# Shaping an antibody Fv against a DUF2325 protein

The starting design is an antibody Fv with no reliably modeled position on its target, a DUF2325 domain-containing protein from Bacillota. All structures and binding effects here are computed rather than measured, so read each as a prediction.

Target sequence: MSVVIVGGHDRMVARYKKICKSYKCKVKVFTQMRADFNKQIGSPDVLVLFTSTVSHKMVRCALDEVDSDRTDIVRCHTSSGTALTEILEECCCKCSKCGGKCDGESA

Starting design: VH: QVQLVQSGAEVKKPGASVKVSCKASGYIDTSNQIHWVRQAPGQGLEWMGRITISFGNAKYAPRLQDRVTMTRDTSTSTVYMELSSLRSEDTAVYYCARLDSKTKILYWGQGTTVTVSS VL: DVVMTQSPLSLPVTLGQPASISCKSSQSFLQFYGFNFLHWFQQRPGQSPRRLIYKVSNRLSGVPDRFSGSGSGTDFTLKISRVEAEDVGVYYCMQSVQLPLTFGQGTRLEIK

Folding the sequences together gives this model.
């Protein structure tokens, strides 16, 4: 599963990547606007917007690049590792009956 | 470039299940989503759910989530939609659809007619 | 769920005249940050649907420039500046701001 994270703090990037790796997700993290931002987003399976830490312009740019009928867009006010974990639990474990089941989920 | 070919028409009795296939006639991008949309005779379009091919996870319309299952087989470039506990109101044409993220064209399968009758 | 309501549901039009179709949402798209995730589809008789316009106003390749889309918030519009015989069919709006994806009821366009 491919994930793009927009927002959060620079110091959290390594933590975000570690959490996504534990869910076997490929991740790109953008905490600041950069050249080629629109080109780098691509067409991920999930777009996470940590809205408290980004400008409206950056959010608008990200949303202009993705198609919401292809990409699951999750908007979250907080940007903690716990917040990201909860998002991935919802996308990976509760979104699929057959694929993406978590360990210990009853059949 | 990619065509979606669906399985043939089906006639079912109430209480049965139906499994419709949707095969890409070529390469399918494993990062794509496949949507399922149905249309009852003379009615509008109803989104049923979608499956993310790369991980096999699905999201379903809440109205159907207890009866619908979507799966994929990446080795054959095929996705499946199974609807159980069929009722007469499930009589419809069932479409699969995929977005081409470069052209923004939404490609549709030819449709599969499912008739549920006593 | 975000409910999409179309008007009119039936639209008879004289060839060469303009047509306008309204689509209203039960919730403002502004609250989702995805304020332009509204799309328009055409279904010609006996065919699968096809997307005409994505994200309010972007025409897909091969869609004539007589089709235009506009709107924001809760109110969206599809316009056809000069209706042609090939435009007969049913038109749907669809929102993709929130799951489940939802369509309007459809507007049947006919030549009178």
């Amino acid at each position: 599963m491919s994930v793009v994270i927009v927002g959060g703090h620079d110091r959290m990037v390594a933590r975000y990547k570690k959490i996504c790796k534990s869910y076997k997700c490929k991740v790109k993290v953008f905490t600041q606007m950069r050249a080629d931002f629109n080109k780098q987003i691509g067409s991920p399976d999930v777009l996470v917007l940590f809205t408290s830490t980004v400008s409206h312009k950056m959010v608008r740019c990200a949303l202009d690049e993705v198609d919401s009928d292809r990409t699951d867009i999750v908007r979250c006010h907080t940007s903690s590792g716990t917040a990201l974990t909860e998002i991935l639990e919802e996308c990976c474990c509760k979104c699929s009956k057959c694929g993406g089941k978590c360990d210990g989920e009853s059949a | 470039q990619v065509q979606l070919v669906q399985s043939g028409a089906e006639v079912k009795k109430p209480g049965a299940s139906v499994k419709v296939s949707c095969k890409a006639s070529g390469y399918i991008d494993t990062s794509n989503q496949i949507h399922w949309v149905r249309q009852a005779p003379g009615q509008g379009l109803e989104w049923m759910g979608r499956i993310t091919i790369s991980f096999g996870n699905a999201k379903y319309a809440p109205r159907l989530q207890d009866r619908v299952t979507m799966t994929r087989d990446t080795s054959t470039s095929t996705v499946y939609m199974e609807l159980s506990s069929l009722r007469s109101e499930d009589t419809a044409v069932y479409y699969c659809a995929r977005l081409d993220s470069k052209t923004k064209i939404l490609y549709w399968g030819q449709g599969t007619t499912v008739t549920v009758s006593s | 769920d975000v409910v999409m309501t179309q008007s009119p549901l039936s639209l008879p039009v004289t060839l060469g005249q303009p047509a306008s179709i309204s689509c209203k949402s039960s919730q403002s798209f502004l609250q989702f940050y995805g304020f332009n995730f509204l799309h328009w589809f055409q279904q010609r008789p006996g065919q699968s649907p096809r997307r005409l316009i994505y994200k309010v106003s972007n025409r897909l390749s091969g869609v004539p420039d007589r089709f235009s889309g506009s709107g924001s918030g809760t109110d969206f519009t599809l316009k056809i500046s000069r209706v042609e015989a090939e435009d007969v069919g049913v038109y749907y709006c669809m929102q993709s701001v929130q799951l489940p994806l939802t369509f309007g009821q459809g507007t049947r366009l006919e030549i009178k």

Binder residues carry H: for the heavy chain or L: for the light chain, and target residues have no prefix. Numbering runs sequentially along each chain instead of following an antibody scheme. Each step is built on, and compared with, the best design so far.

## Step 1

Would L:Leu101Arg help or hurt the interaction with the target?

Prediction: It helps, and the substitution is carried forward.

The Fv now settles into a defined pose. In CDR-L3, L:Arg101 lies against target Asp69, forms a salt bridge with it and hydrogen-bonds to the Ser68 backbone. A leucine side chain can make neither bond, so arginine probably supplies an anchor on this acidic loop.

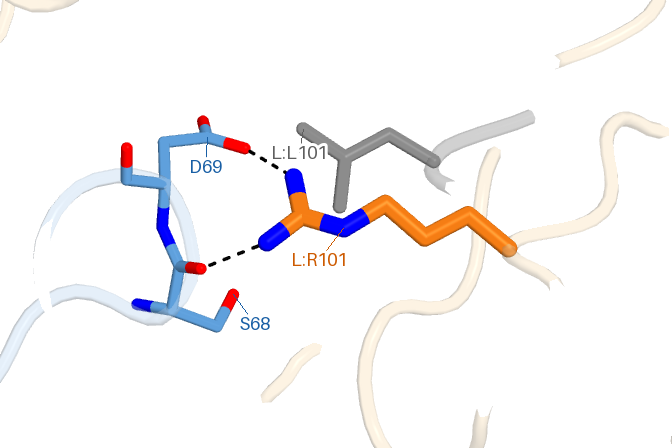
L:Leu101Arg is shown with the old side chain in gray, the new one in orange, and target Ser68 and Asp69 in blue. Throughout, dashed lines are the polar contacts of just the one model drawn; only those that persist from model to model count as bonds in the text.

## Step 2

What does H:Asn32Tyr + L:Phe37Ser do to binding?

Prediction: Binding becomes much weaker, and the pair is discarded.

Beforehand, H:Asn32 in CDR-H1 hydrogen-bonds to Arg70, while L:Phe37 in CDR-L1 rests against Leu63, Ser68 and Ile73. Afterward, the model cannot place the Fv reliably. Serine may leave a hydrophobic gap, or tyrosine may be too bulky.

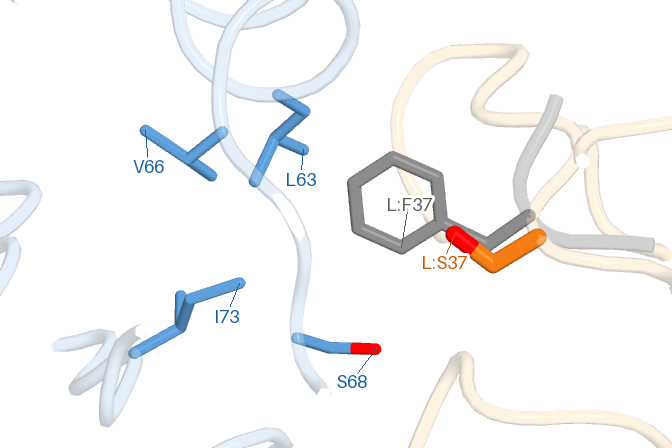
L:Phe37Ser is shown with target Leu63, Val66, Ser68 and Ile73.

## Step 3

Does H:Gln33Phe + H:Asn57Thr retain, exceed or fall short of the binding of the best design so far?

Prediction: It exceeds it, and both substitutions stay.

In CDR-H1, H:Gln33 touches Arg70 and hydrogen-bonds to Asp72. Phenylalanine instead lies along the whole Ser68 to Asp72 stretch, with a backbone-to-backbone hydrogen bond to Asp69. In CDR-H2, H:Asn57 bonds to the Cys91 backbone, whereas threonine only grazes that residue.

The pose shifts, adding a hydrogen bond from H:His35 to Asp69 and a salt bridge from H:Lys59 to Asp72, while L:Arg51 loses its bridge to Asp67. The ring's broad coverage is a plausible source of the gain, though neither substitution is tested alone.

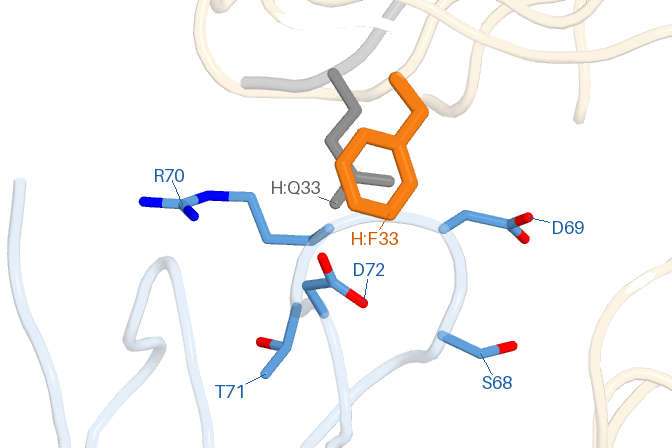
H:Gln33Phe is shown with target Ser68, Asp69, Arg70, Thr71 and Asp72.

## Step 4

Does the Fv bind better with H:Lys104Tyr + L:Phe37Ser?

Prediction: No, far worse, so neither is kept.

Tyrosine removes the charge that pairs H:Lys104 in CDR-H3 with Asp67, and serine removes the ring beside Leu63, Ser68 and Ile73. No dependable pose remains. Sharing L:Phe37Ser with step 2 casts suspicion on that substitution without isolating it.

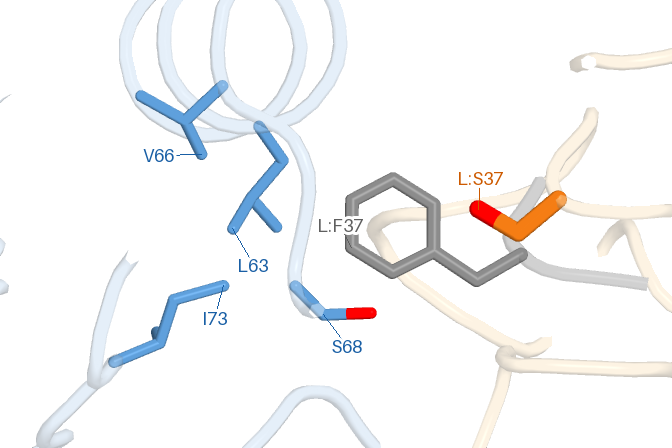
Target Leu63, Val66, Ser68 and Ile73 are drawn with L:Phe37Ser.

## Step 5

Does H:Ser54Lys + L:Phe32Met strengthen binding?

Prediction: Yes, greatly, and this becomes the best design so far.

Neither residue at H:54 in CDR-H2 keeps a steady contact with the target. In CDR-L1, L:Phe32 leans on Arg75, whereas L:Met32 hydrogen-bonds to it through the binder's backbone. L:Tyr33 gains a similar bond, L:Leu30 reaches His56, and L:Phe35 trades Ile73 and Arg75 for His56. L:Lys55 loses its bond to the Asp64 backbone.

Flexible methionine may let CDR-L1 seat better against the His56 helix, although a longer-range effect of the added lysine cannot be excluded.

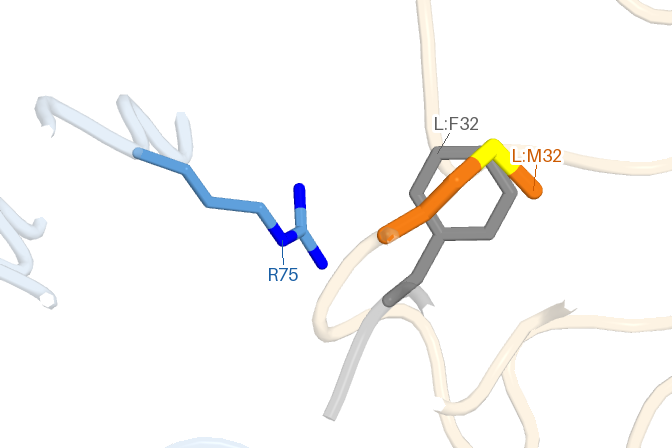
L:Phe32Met is shown with target Arg75.

## Step 6

Could H:Phe33Leu + H:Lys104Ser boost affinity for the target?

Prediction: No, it likely reduces binding, and the pair is dropped.

Of the stretch that phenylalanine covers, leucine reaches only Asp69 and Asp72. H:Ser104 swaps the Asp67 salt bridge for a hydrogen bond to Arg70, and L:Met32 loses its Arg75 bond. New contacts from H:Thr57 to Cys91 and Cys92 apparently cannot offset the reduced coverage and lost charge pairing.

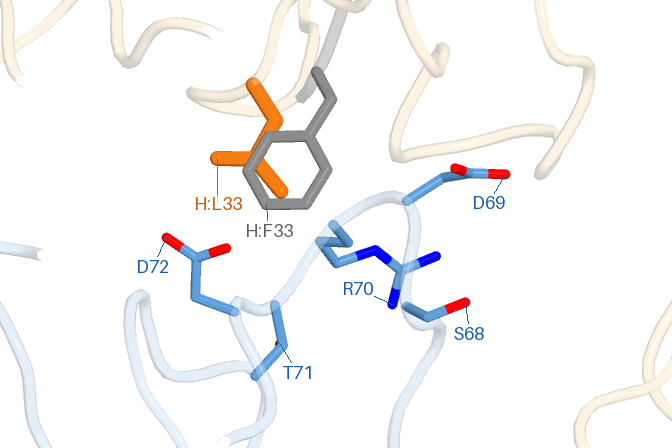
H:Phe33Leu is shown with target residues Ser68 through Asp72.

## Step 7

Would L:Met32Glu help or hurt the interaction?

Prediction: It hurts, so methionine stays.

Glutamate might seem a natural partner for Arg75, yet it makes no lasting contact, and the backbone bond disappears. As the pose shifts, L:Tyr33 also loses its Arg75 bond, L:Leu30 leaves His56 and H:Lys59 parts from Asp72, while L:Phe35 picks up Leu49 and Arg75. This position seems to matter more for seating the loop than for pairing charges.

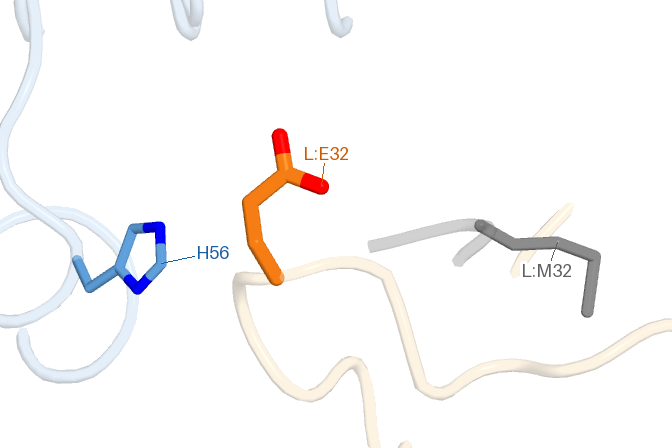
L:Met32Glu is shown with target His56, the old binder laid onto the new pose.

## Step 8

What consequence does H:Thr57Leu + H:Lys59Arg have for binding?

Prediction: Binding is about unchanged, and the pair is not adopted.

In CDR-H2, leucine contacts Cys92 and Cys93 where threonine contacts Lys94. Arginine preserves the Asp72 salt bridge and extends it to Glu90. H:Asn32 gains a bond to Arg70, but L:Met32 loses its bond to Arg75. The gains and losses may simply cancel.

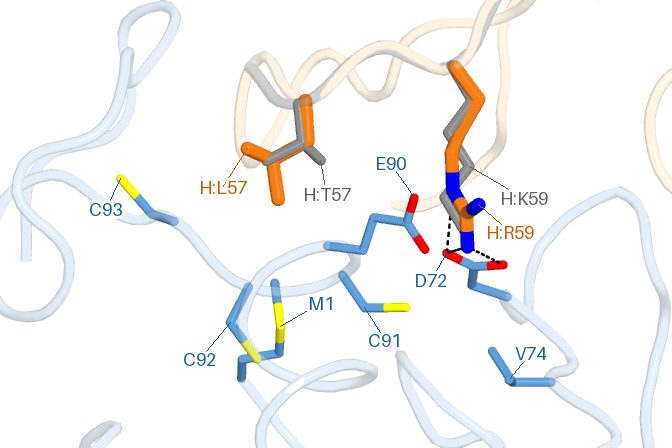
H:Thr57Leu + H:Lys59Arg is shown with target Met1, Asp72, Val74 and Glu90 through Cys93.

## Step 9

Does H:Ser101Trp + L:Tyr33Asp match, exceed or fall short of the best design so far?

Prediction: Its binding falls far short, and it is set aside.

H:Ser101 in CDR-H3 has no steady contact, and tryptophan there merely brushes Arg70. L:Asp33 keeps the backbone bond to Arg75 but gives up tyrosine's packing against Thr51, His56 and Val59. The pose moves, drawing L:Leu30 and L:Phe35 off His56 and breaking the bridge from H:Lys59 to Asp72. A small, charged side chain probably suits this partly hydrophobic patch poorly, though tryptophan may contribute too.

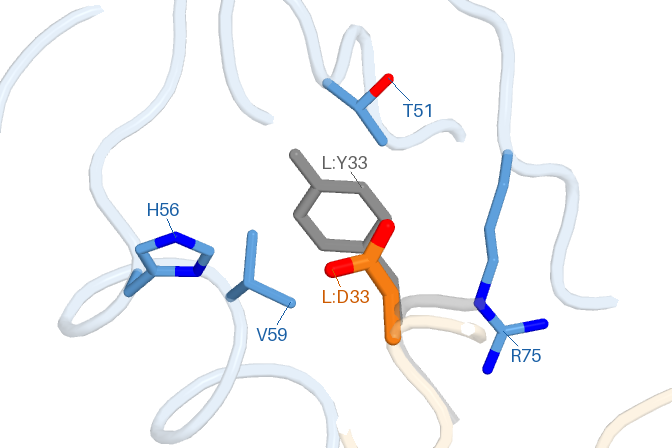
L:Tyr33Asp is shown with target Thr51, His56, Val59 and Arg75.

## Step 10

Does the Fv bind the target better with L:Phe35Leu?

Prediction: No, worse, so phenylalanine remains.

This CDR-L1 ring spans His56, Val59, Arg60 and Leu63 along a target helix, while leucine reaches only Arg60. In the shifted pose, L:Leu30 and L:Tyr33 also leave His56, and H:Lys59 loses Asp72. This lone substitution suggests that hydrophobicity is not enough here and that the ring's size and shape matter.

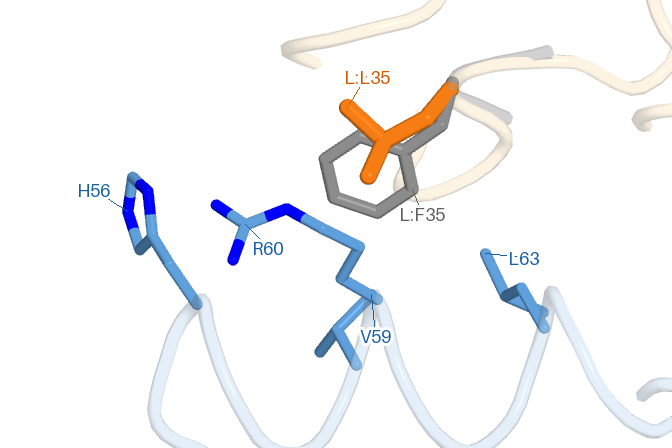
L:Phe35Leu is shown with target His56, Val59, Arg60 and Leu63.

## Step 11

Does H:His35Arg + H:Arg50Asn strengthen binding?

Prediction: No, binding gets weaker, and neither is kept.

At H:35 in CDR-H1, the hydrogen bond to Asp69 becomes a salt bridge. However, asparagine at H:50 in CDR-H2 forfeits arginine's bridge to Asp72, and L:Arg101 loses its bonds to Ser68 and Asp69. The new arginine may compete with L:Arg101 for the same carboxylate.

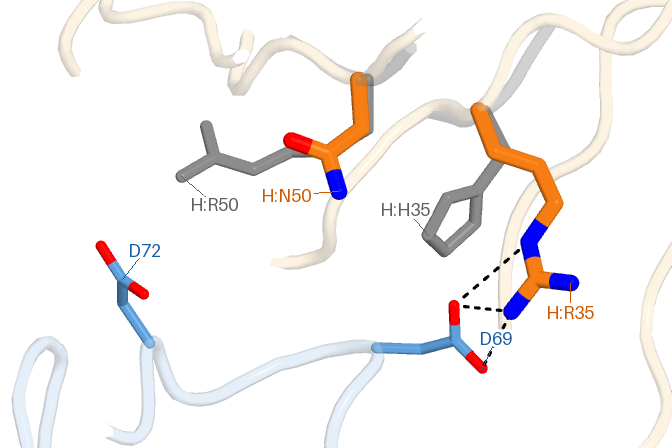
H:His35Arg + H:Arg50Asn is shown with target Asp69 and Asp72.

## Step 12

Could L:Tyr33Asp + L:Phe35Pro raise affinity?

Prediction: No, it likely lowers it sharply, and both rings stay.

Of the surface the rings cover, aspartate touches only Val59 and proline only Arg60. The backbone bond from L:33 to Arg75 goes, as do the L:Leu30 contact with His56 and the H:Asp29 bridge to Arg70. New hydrogen bonds from L:Asn36 and L:Lys55 to Asp64 seem a poor exchange for aromatic packing.

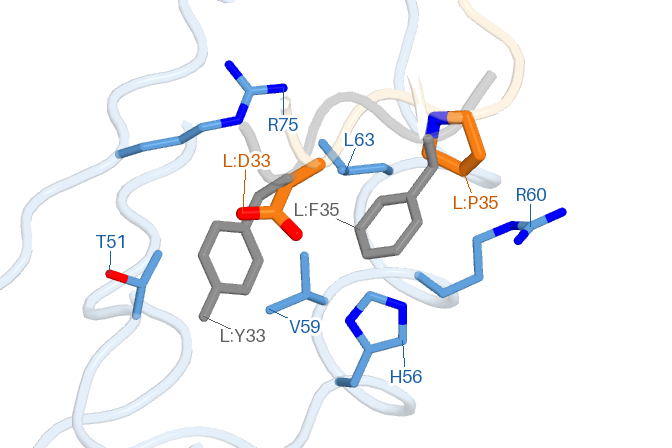
L:Tyr33Asp + L:Phe35Pro is shown with target Thr51, His56, Val59, Arg60, Leu63 and Arg75.

## Step 13

Would H:Lys59Gly + L:Val97Leu help or hurt?

Prediction: It hurts binding badly, and the pair is dropped.

Glycine loses the Asp72 salt bridge and only skims Glu90 and Cys91. In CDR-L3, L:Val97 bonds through its backbone to Arg75, whereas leucine sits against Leu63 and Ile73. The pose changes, costing H:Phe33 its Ser68 contact and Asp69 bond, and H:Asp29 its Arg70 bridge, although some new contacts form. Lost charge, added bulk or both could be responsible.

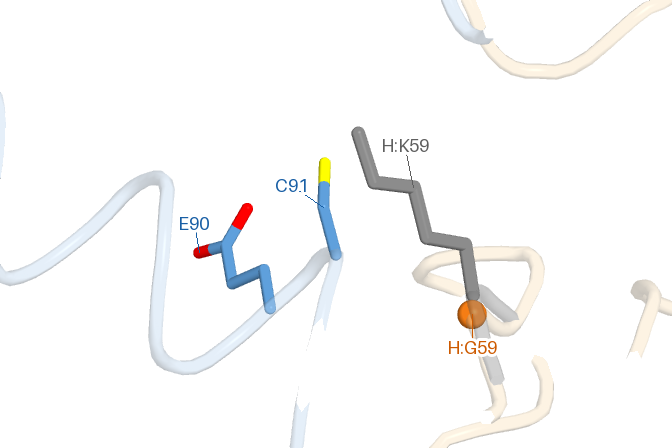
H:Lys59Gly is shown with target Glu90 and Cys91, the old binder laid onto the new pose.

## Step 14

How does H:Leu99Asp + L:Phe35Pro affect binding?

Prediction: Binding weakens, and neither is carried forward.

H:Leu99 in CDR-H3 rests against Asp67 and Asp69, so aspartate puts a negative charge beside theirs, where repulsion is likely. Proline again reduces the helix contact at L:35 to Arg60. L:Tyr33 also leaves His56, and L:Arg101 loses its bond to the Ser68 side chain. Either substitution could account for the decline.

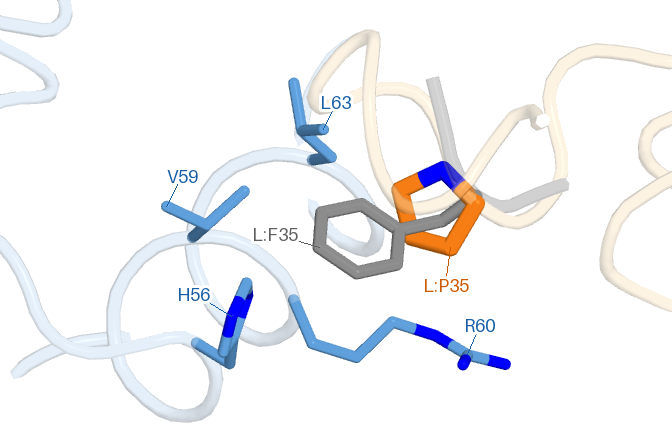
L:Phe35Pro is shown with target His56, Val59, Arg60 and Leu63.

## Step 15

Does H:Leu106His + L:Phe37Met retain, exceed or fall short of the binding of the best design so far?

Prediction: It falls short and is not adopted.

In CDR-H3, histidine loses leucine's faint contact with Asp69. L:Met37 holds Leu63 but not Ser68 or Ile73. The pose shifts, giving CDR-H3 new contacts with Asp64, Ser68 and Asp69 while breaking the bridges from H:Lys59 to Asp72 and H:Lys104 to Asp67. Like the serine variants, this fits a preference for a ring at L:37, although that position never changes alone.

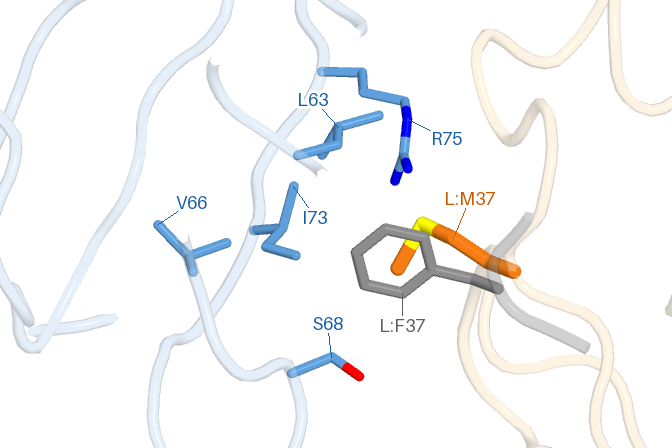
L:Phe37Met is shown with target Leu63, Val66, Ser68, Ile73 and Arg75.

## Step 16

Does the Fv bind better with L:Arg101Thr?

Prediction: No, worse, so arginine stays.

Threonine makes no stable contact, giving up the Ser68 hydrogen bonds and the Asp69 salt bridge. Nearby, H:Phe33 leaves Ser68 and H:His35 loses its Asp69 bond. Together with step 1, this suggests that the site rewards arginine's reach and positive charge.

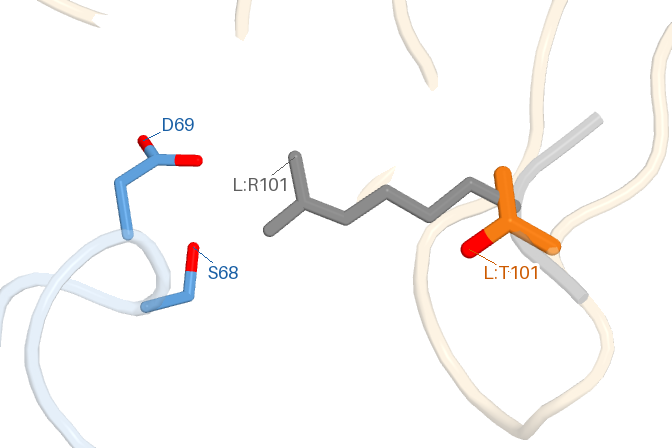
L:Arg101Thr is shown with target Ser68 and Asp69.

## The resulting design

The best design overall comes from step 5 and carries H:Gln33Phe + H:Ser54Lys + H:Asn57Thr + L:Phe32Met + L:Leu101Arg. It is predicted to bind far better than the start, and its interface is modeled with confidence.

Final design: VH: QVQLVQSGAEVKKPGASVKVSCKASGYIDTSNFIHWVRQAPGQGLEWMGRITIKFGTAKYAPRLQDRVTMTRDTSTSTVYMELSSLRSEDTAVYYCARLDSKTKILYWGQGTTVTVSS VL: DVVMTQSPLSLPVTLGQPASISCKSSQSFLQMYGFNFLHWFQQRPGQSPRRLIYKVSNRLSGVPDRFSGSGSGTDFTLKISRVEAEDVGVYYCMQSVQLPRTFGQGTRLEIK

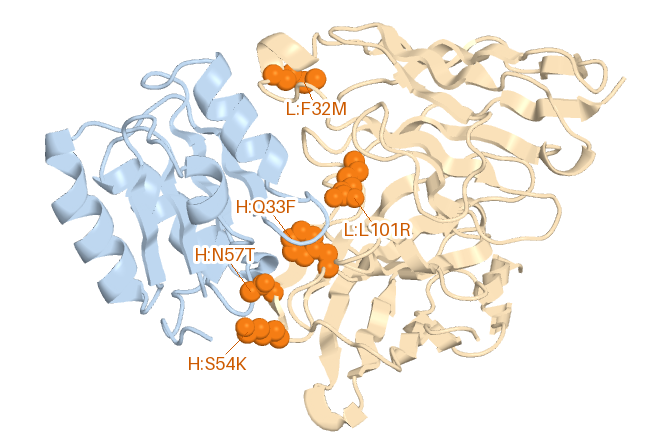
The whole final complex is shown with the target in pale blue, the binder in pale orange and the side chains that differ from the start as orange spheres.

## What this target wants from a binder

Along the target's acidic stretch from Asp67 to Asp72, the predictions favor well-placed positive side chains: H:Lys104 at Asp67, L:Arg101 and L:Arg51 at Asp69, and H:Arg50 and H:Lys59 at Asp72. Arginine also appears tolerated at H:59. Around these, H:Phe33 supplies a broad ring, H:His35 a hydrogen bond and H:Leu99 uncharged packing, while H:Asp29 pairs with Arg70.

Over the helix from His56 to Leu63 and neighboring Ile73, they favor aromatic residues at L:33, L:35 and L:37. Arg75 is held by backbone hydrogen bonds from L:Met32, L:Tyr33 and L:Val97, so side chains that preserve the seating of these loops appear preferable.

The predictions disfavor shrinking the interface rings, removing the positive charges, crowding Asp69 with another arginine, and placing acidic residues at L:32, L:33 or H:99. Single substitutions directly support arginine at L:101, methionine over glutamate at L:32 and phenylalanine over leucine at L:35. The other preferences are inferred from paired substitutions and modeled contacts.